A lysine in a target loop, ringed by acidic antibody side chains, is the landmark of this site. The target is the putative pre-16S rRNA nuclease of Buchnera aphidicola subsp. Cinara cedri.

Target: MIILCFDYGIKIIGIAIAETKLNYSTPIKSIFNNKKKNFWNQINIIINMWKPKYIVIGYPYKIKKKINKKIKKFAKEIKKKFKINFFLCDENYSTTEALLFLKEKKKKKKYCLHSISAKIILDSWIRKNI

Starting antibody Fv: VH: QVQLVQSGAEVKKPGASVKVSCKASGYTFTDHYMNWVRQAPGQGLEWMGWIDIKADFPDYAQKVQGRVTMTADTSTSTAYMDLRSLRSDDTAVYYCARTNLPGFHLLMDVWGQGTTVTVSS VL: DIVMTQTPLSLSVTPGQPASISCKSSQSLVGTDGDNWLYWYLQKPGQPPQLLIYEVSNRFSGVPDRFSGSGSGTDFTLKISRVEAEDVGIYYCMQLLYTEYTFGQGTKVEIK

A model of the two together, with the target as the first chain:
Amino acid sequence: MIILCFDYGIKIIGIAIAETKLNYSTPIKSIFNNKKKNFWNQINIIINMWKPKYIVIGYPYKIKKKINKKIKKFAKEIKKKFKINFFLCDENYSTTEALLFLKEKKKKKKYCLHSISAKIILDSWIRKNI
Amino acid sequence: QVQLVQSGAEVKKPGASVKVSCKASGYTFTDHYMNWVRQAPGQGLEWMGWIDIKADFPDYAQKVQGRVTMTADTSTSTAYMDLRSLRSDDTAVYYCARTNLPGFHLLMDVWGQGTTVTVSS
Amino acid sequence: DIVMTQTPLSLSVTPGQPASISCKSSQSLVGTDGDNWLYWYLQKPGQPPQLLIYEVSNRFSGVPDRFSGSGSGTDFTLKISRVEAEDVGIYYCMQLLYTEYTFGQGTKVEIK
């Protein structure tokens, strides 16, 4: 099955994808979270390209933040707009792991911190749920 | 092993509230969603909503939106459904049902025994 | 709102004979992934509902192979190849694609 993962940030959303049969996830890209039509058009293009069964969205369970309400609202909009079931996944420590990954991969500048964070979230979710 | 045990029958008057409990055992409570489904006498099944317990993130059916609150106490592995401003057409058996892991296709695979709520004047 | 319509609402079957239940949705149940998000539940007398079939045609664990599901889009069918006494109850289709989960009105299966 195809799983699309978002690391939702106020300014930037990181994106990763997995085919669960292949046992790994791939960071794709990051997009600016400006809440305009262009933002939703980019989400629509990615969803139509990959046609995921599920969407996973990072969620900071241990820390109550203003962003938690924004993540929940984003999740509901995704389901409403695209008819895809979503799950929230613990994103704690994913930024730290992404920074370590980037240190080891400095030569490969095609990835950003946010898309690597989305990959780490997705790998964790697959291990627990699949 | 996996079990959902609900609170006992309730008799209420119109305008009152009811809070039904659903105690889970035999699995990791916070890793699943909890659904609430009701069945009026001689009628079919009606989905009322679910809660993502770990995120404290409920989603309610439109028919009961504004009158229902779904919560969970992770320390006791117990889900709750609180229905307010009761009407006679809220008379039903109320079931809790867990949603299975996503790799098992979001199944309502385990159901509670049901809680009869009677609303009469 | 999505409407799930079952036919027939009641079915009387001689033991060992086949039974067929239709479920129609007011909108397509095909998700973005291409799967059909249609499920079947059985409620035996005096019991809570139990899952029979998920995603149109997949039998849940412990469900006998005399139960089969088929269909796509808006039209779905549950078949019981040989009805047994333990199959008595009310059968519900359910959709899991839209924001509100919706059951059909039920089909009561009885033994003659």

All structures and outcomes here are computed predictions, untested by experiment. H: and L: mark the binder's heavy and light chains, each numbered sequentially; unprefixed residues are the target's. Each variant modifies the current lead, initially the starting Fv.

## Variant 1

Problem: L:T32 touches K51 and I84 and hydrogen-bonds to F82's backbone; L:L97 touches K83. Does L:T32L/L:L97E make the binder stickier?

Solution: No, far less sticky in prediction, with no reliable pose. Leucine may be too large here, or glutamate too polar.

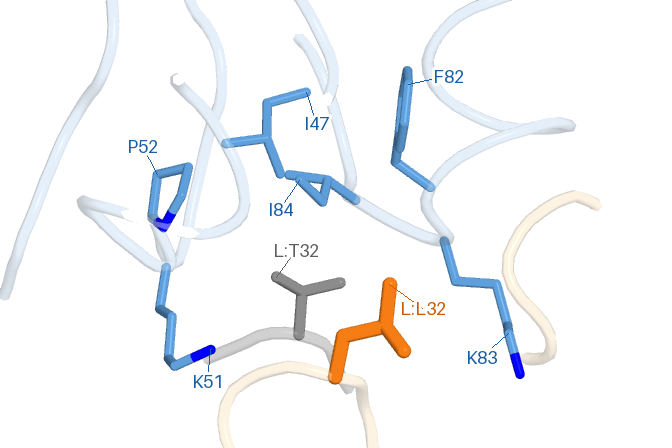
L:T32L overlaid on the earlier pose near K51 and I84, with the old side chain gray, the new orange and the target blue. The close-ups each come from a single predicted structure, whose polar contacts are dashed; the text goes by what most predictions agree on, which may be fewer bonds.

## Variant 2

Problem: H:K54 meets Y61 near K128; H:P102 rests against F87, W125 and N129. Is H:K54M/H:P102I a gain, loss or wash?

Solution: A large predicted loss. Docking becomes uncertain, perhaps because proline's rigidity shapes heavy-chain CDR3.

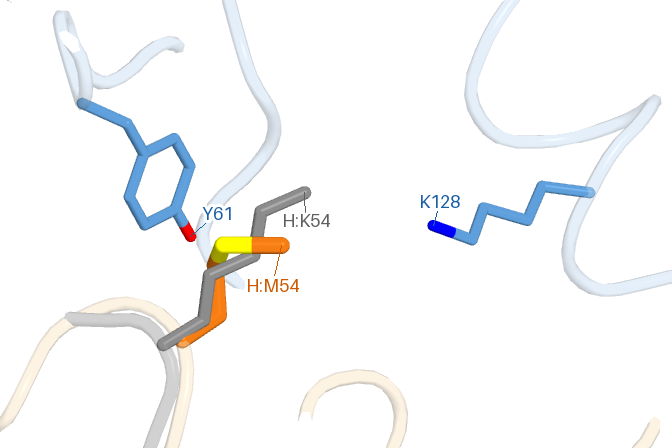
H:K54M overlaid on the earlier pose near Y61 and K128.

## Variant 3

Problem: H:Y33 grazes F86 and F87, and L:G31 grazes K83. Imagine the current lead with H:Y33L/L:G31N. How would affinity compare?

Solution: Predicted affinity is far lower, without a dependable pose. The phenylalanines may prefer an aromatic neighbor, though neither edit is isolated.

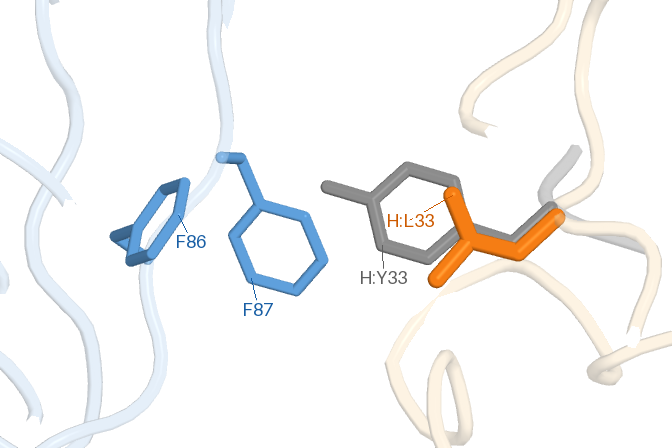
H:Y33L beside F86 and F87.

## Variant 4

Problem: L:D35 salt-bridges K53, and L:Y98 lies against K83. Does L:D35W/L:Y98N make the binder stickier?

Solution: No, it is modelled as less sticky. Both replacements still touch their lysines, but K53 loses its bridges to L:D35 and L:D33, a plausible cause.

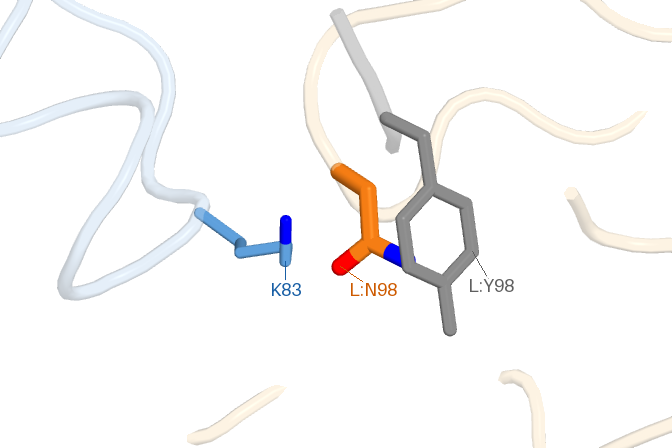
L:Y98N beside K83.

## Variant 5

Problem: L:G31 skims K83, while L:D35 pairs with K53. Quick check on L:G31D/L:D35E: gain, loss or wash?

Solution: A predicted wash, so the current lead stays. Both new acids bridge K53, but L:T32 releases F82 and I84, possibly cancelling any benefit.

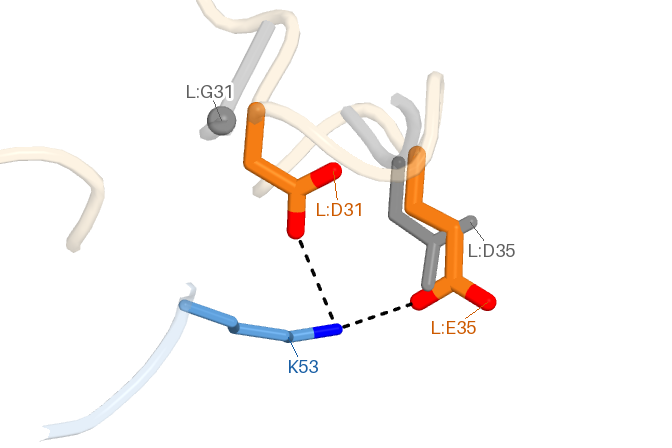
L:G31D/L:D35E around K53, with the old binder overlaid on the new pose.

## Variant 6

Problem: H:F57 nestles among K72, K76, F86 and L88; L:Y101 brushes K79 and N85. How would affinity compare after H:F57R/L:Y101S?

Solution: Computed affinity is far lower, and placement is uncertain. Arginine probably suits neither the hydrophobic pocket nor its positive rim.

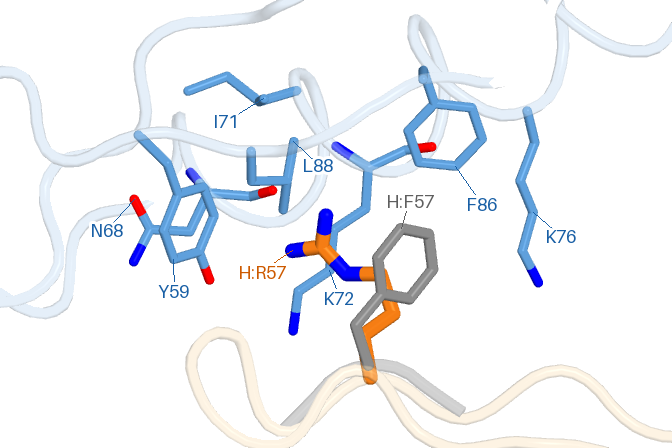
H:F57R overlaid on the earlier pose among K72, K76, F86 and L88.

## Variant 7

Problem: L:D33 salt-bridges K53, and L:T99 just reaches K79. Does L:D33R/L:T99W make the binder stickier?

Solution: No, predicted stickiness drops. L:R33 meets K51 and W50's backbone; L:W99 touches N85, which loses its hydrogen bond to L:L96. That loss, or positive charge near K53, may be responsible.

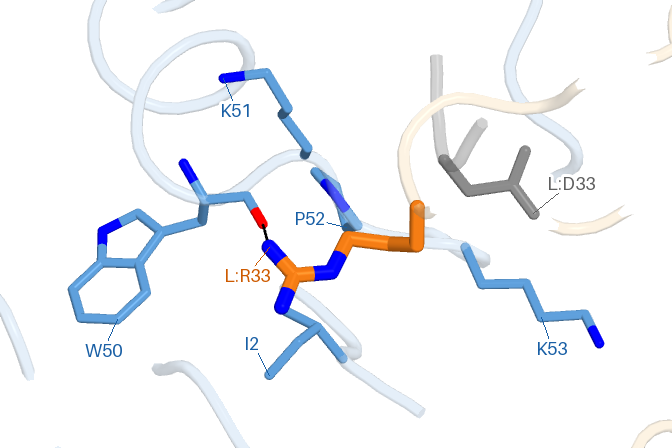
L:D33R near W50, K51 and K53.

## Variant 8

Problem: H:Y33 skims F86 and F87; L:T32 contacts K51, F82 and I84. Is H:Y33W/L:T32V a gain, loss or wash?

Solution: A predicted gain, and both edits carry forward. H:W33 presses against F87, while L:V32 fits among I47, K51, P52 and I84. Better hydrophobic packing plausibly outweighs threonine's lost hydrogen bond, helped by new light-chain backbone bonds to K79.

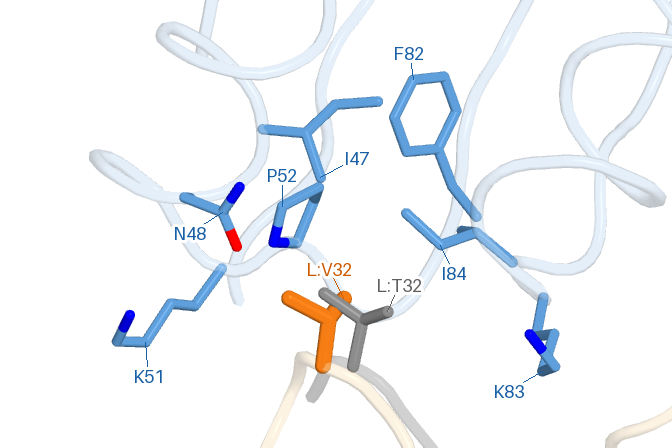
L:T32V among I47, K51, P52 and I84.

## Variant 9

Problem: H:D59 salt-bridges K76, and L:V32 occupies the patch around I47. Imagine adding H:D59K/L:V32I. How would affinity compare?

Solution: Predicted affinity is lower, and the pose changes. H:K59 has no stable partner, and L:I32 merely grazes K21. Charge repulsion or crowding could explain the move.

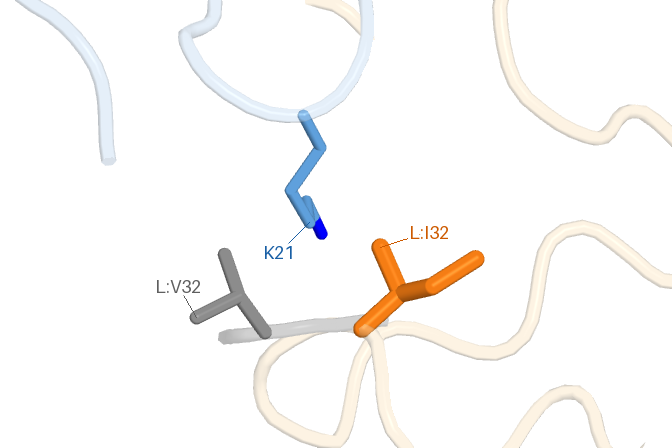
L:V32I near K21, with the old binder overlaid on the new pose.

## Variant 10

Problem: H:A55 touches Y59 and Y61, with a backbone bond to K72; L:T99 brushes K79 and K80. Does H:A55Y/L:T99Y make the binder stickier?

Solution: No, about equally sticky in prediction, so neither edit is kept. H:Y55 adds L88, C89 and hydrogen bonds to D90, while L:Y99 leans on K79 and K80. These richer contacts leave the tie unexplained.

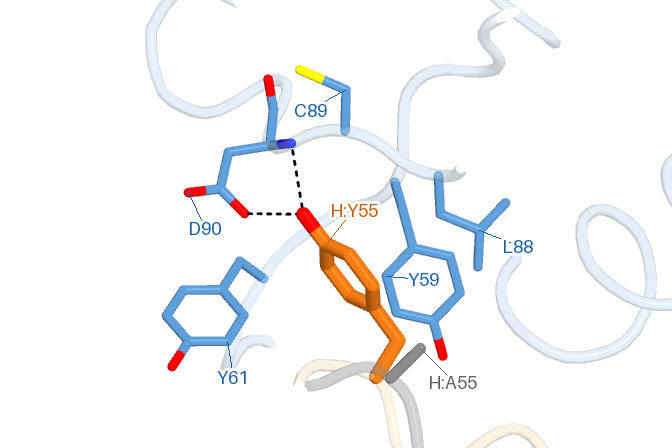
H:A55Y near Y59, Y61 and D90.

## Variant 11

Problem: H:F57 sits against F86 and L88; L:L97 contacts K79 and K83. Quick check on H:F57Y/L:L97V: gain, loss or wash?

Solution: A large predicted loss, with no trustworthy pose. Burying a hydroxyl may be costly, or branched valine may distort its loop.

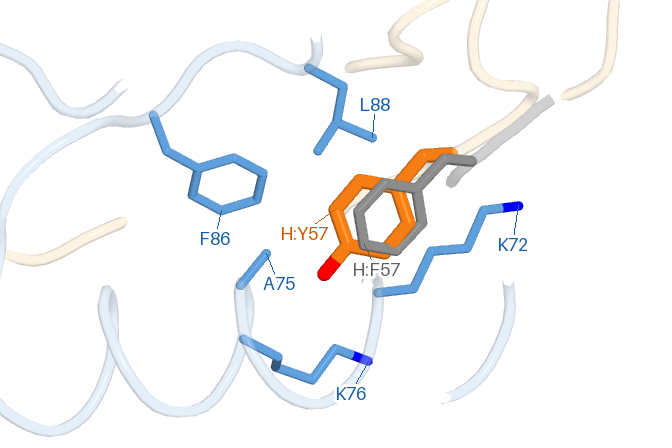
H:F57Y among K72, K76, F86 and L88.

## Variant 12

Problem: H:F57 fills that same pocket, and L:T99 skims K79 and K80. How would affinity compare after H:F57D/L:T99D?

Solution: Computed affinity is far lower, and docking is unresolved. Despite the nearby lysines, negative charge apparently cannot replace the ring's packing.

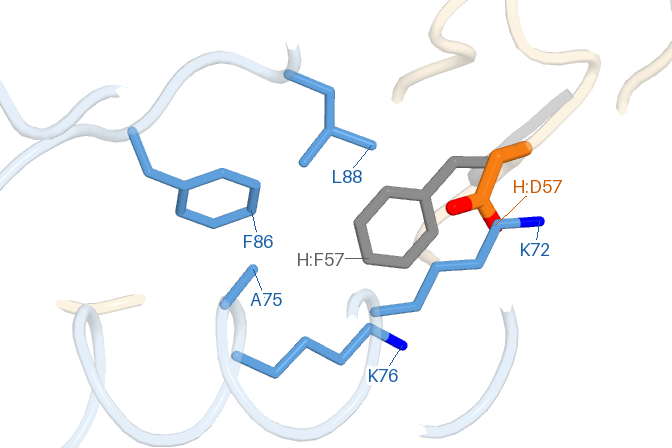
H:F57D overlaid on the earlier pose among K72, K76, F86 and L88.

## Variant 13

Problem: H:K54 touches Y61, while H:F104 lacks a consistent partner. Does H:K54R/H:F104G make the binder stickier?

Solution: Yes, it is predicted to be stickier and becomes the current lead. H:R54 keeps Y61, though near positive K128. H:G104 makes a backbone hydrogen bond to Y54, and H:L101 settles against Y54 and F87. Glycine may let the loop reseat.

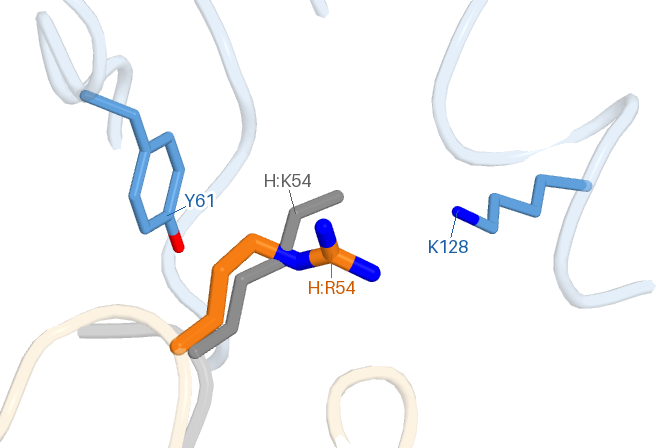
H:K54R beside Y61 and K128.

## Variant 14

Problem: H:G103 grazes M1, and L:Y98 rests on K83. Is H:G103L/L:Y98E a gain, loss or wash?

Solution: A large predicted loss. L:E98 bridges K83, but H:L103 only brushes M1 and I130, H:D59 loses K76, and L:V32 loses I47. Replacing glycine may strain the loop and disturb distant contacts.

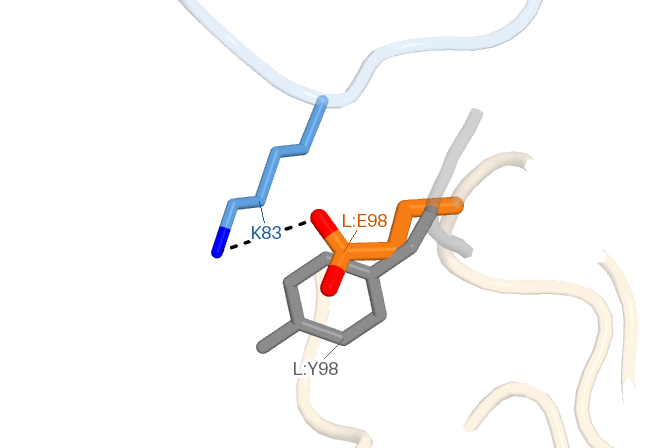
L:Y98E beside K83.

## Variant 15

Problem: H:T99 makes no lasting target contact; L:D33 salt-bridges K53. Imagine adding H:T99Q/L:D33N. How would affinity compare?

Solution: Predicted affinity is higher, and both edits stay. L:N33 lies against P52 and K53 without the bridge, and H:Q99 still lacks a steady partner. The contacts do not explain the gain.

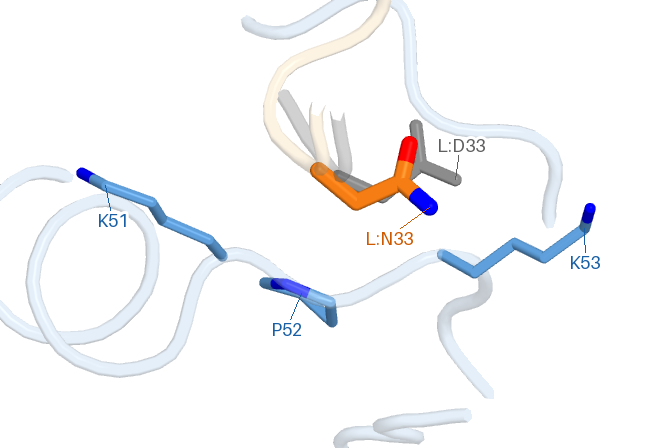
L:D33N beside K51, P52 and K53.

## Variant 16

Problem: H:R54 touches Y61; H:A55 contacts Y59, Y61 and K72. Does H:R54F/H:A55D make the binder stickier?

Solution: No, far less sticky in prediction. The tyrosine contacts persist, but backbone bonds from H:55 to K72, H:P58 to K76 and L:L96 to K79 disappear. Partly burying aspartate against aromatic rings may be costly.

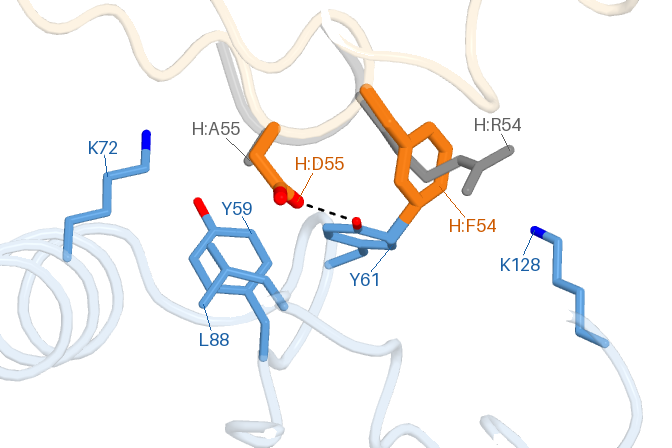
H:R54F/H:A55D near Y59, Y61 and K72.

## What this target wants

Variant 15 is the overall best, predicted to bind far better than the start. It carries H:Y33W/H:K54R/H:T99Q/H:F104G/L:T32V/L:D33N.

Final sequence: VH: QVQLVQSGAEVKKPGASVKVSCKASGYTFTDHWMNWVRQAPGQGLEWMGWIDIRADFPDYAQKVQGRVTMTADTSTSTAYMDLRSLRSDDTAVYYCARQNLPGGHLLMDVWGQGTTVTVSS VL: DIVMTQTPLSLSVTPGQPASISCKSSQSLVGVNGDNWLYWYLQKPGQPPQLLIYEVSNRFSGVPDRFSGSGSGTDFTLKISRVEAEDVGIYYCMQLLYTEYTFGQGTKVEIK

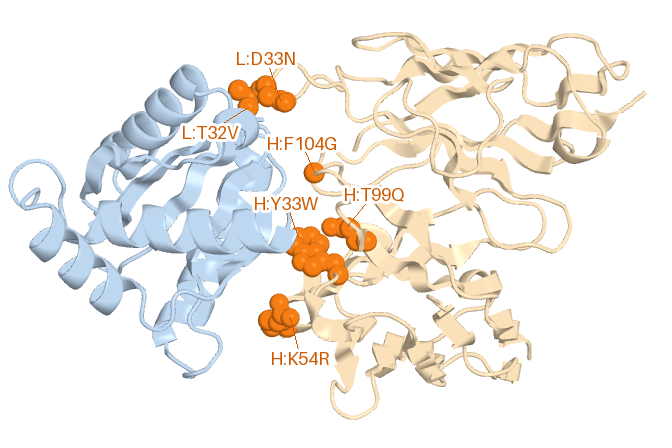
The final complex, with the target pale blue, the binder pale orange and changed side chains as orange spheres.

Because the edits come in pairs, individual preferences remain inferences. The predictions favor a hydrophobic center: phenylalanine at H:57 against F86 and L88, tryptophans at H:33 and H:50 beside F86, and leucines at H:101 and H:106 over Y54 and F87. They also favor compact valine at L:32 and loop glycines at H:103 and H:104.

Around that center, they favor selected acids facing lysines: H:D31 with K128, H:D59 with K76, and L:D35 and L:E55 with K53. Neutral asparagine suffices at L:33.

Avoid replacing H:F57 or L:L97, enlarging L:V32, adding positive charge at H:59 or L:33, or putting aspartate at H:55. Extra contacts or salt bridges alone do not guarantee higher predicted affinity.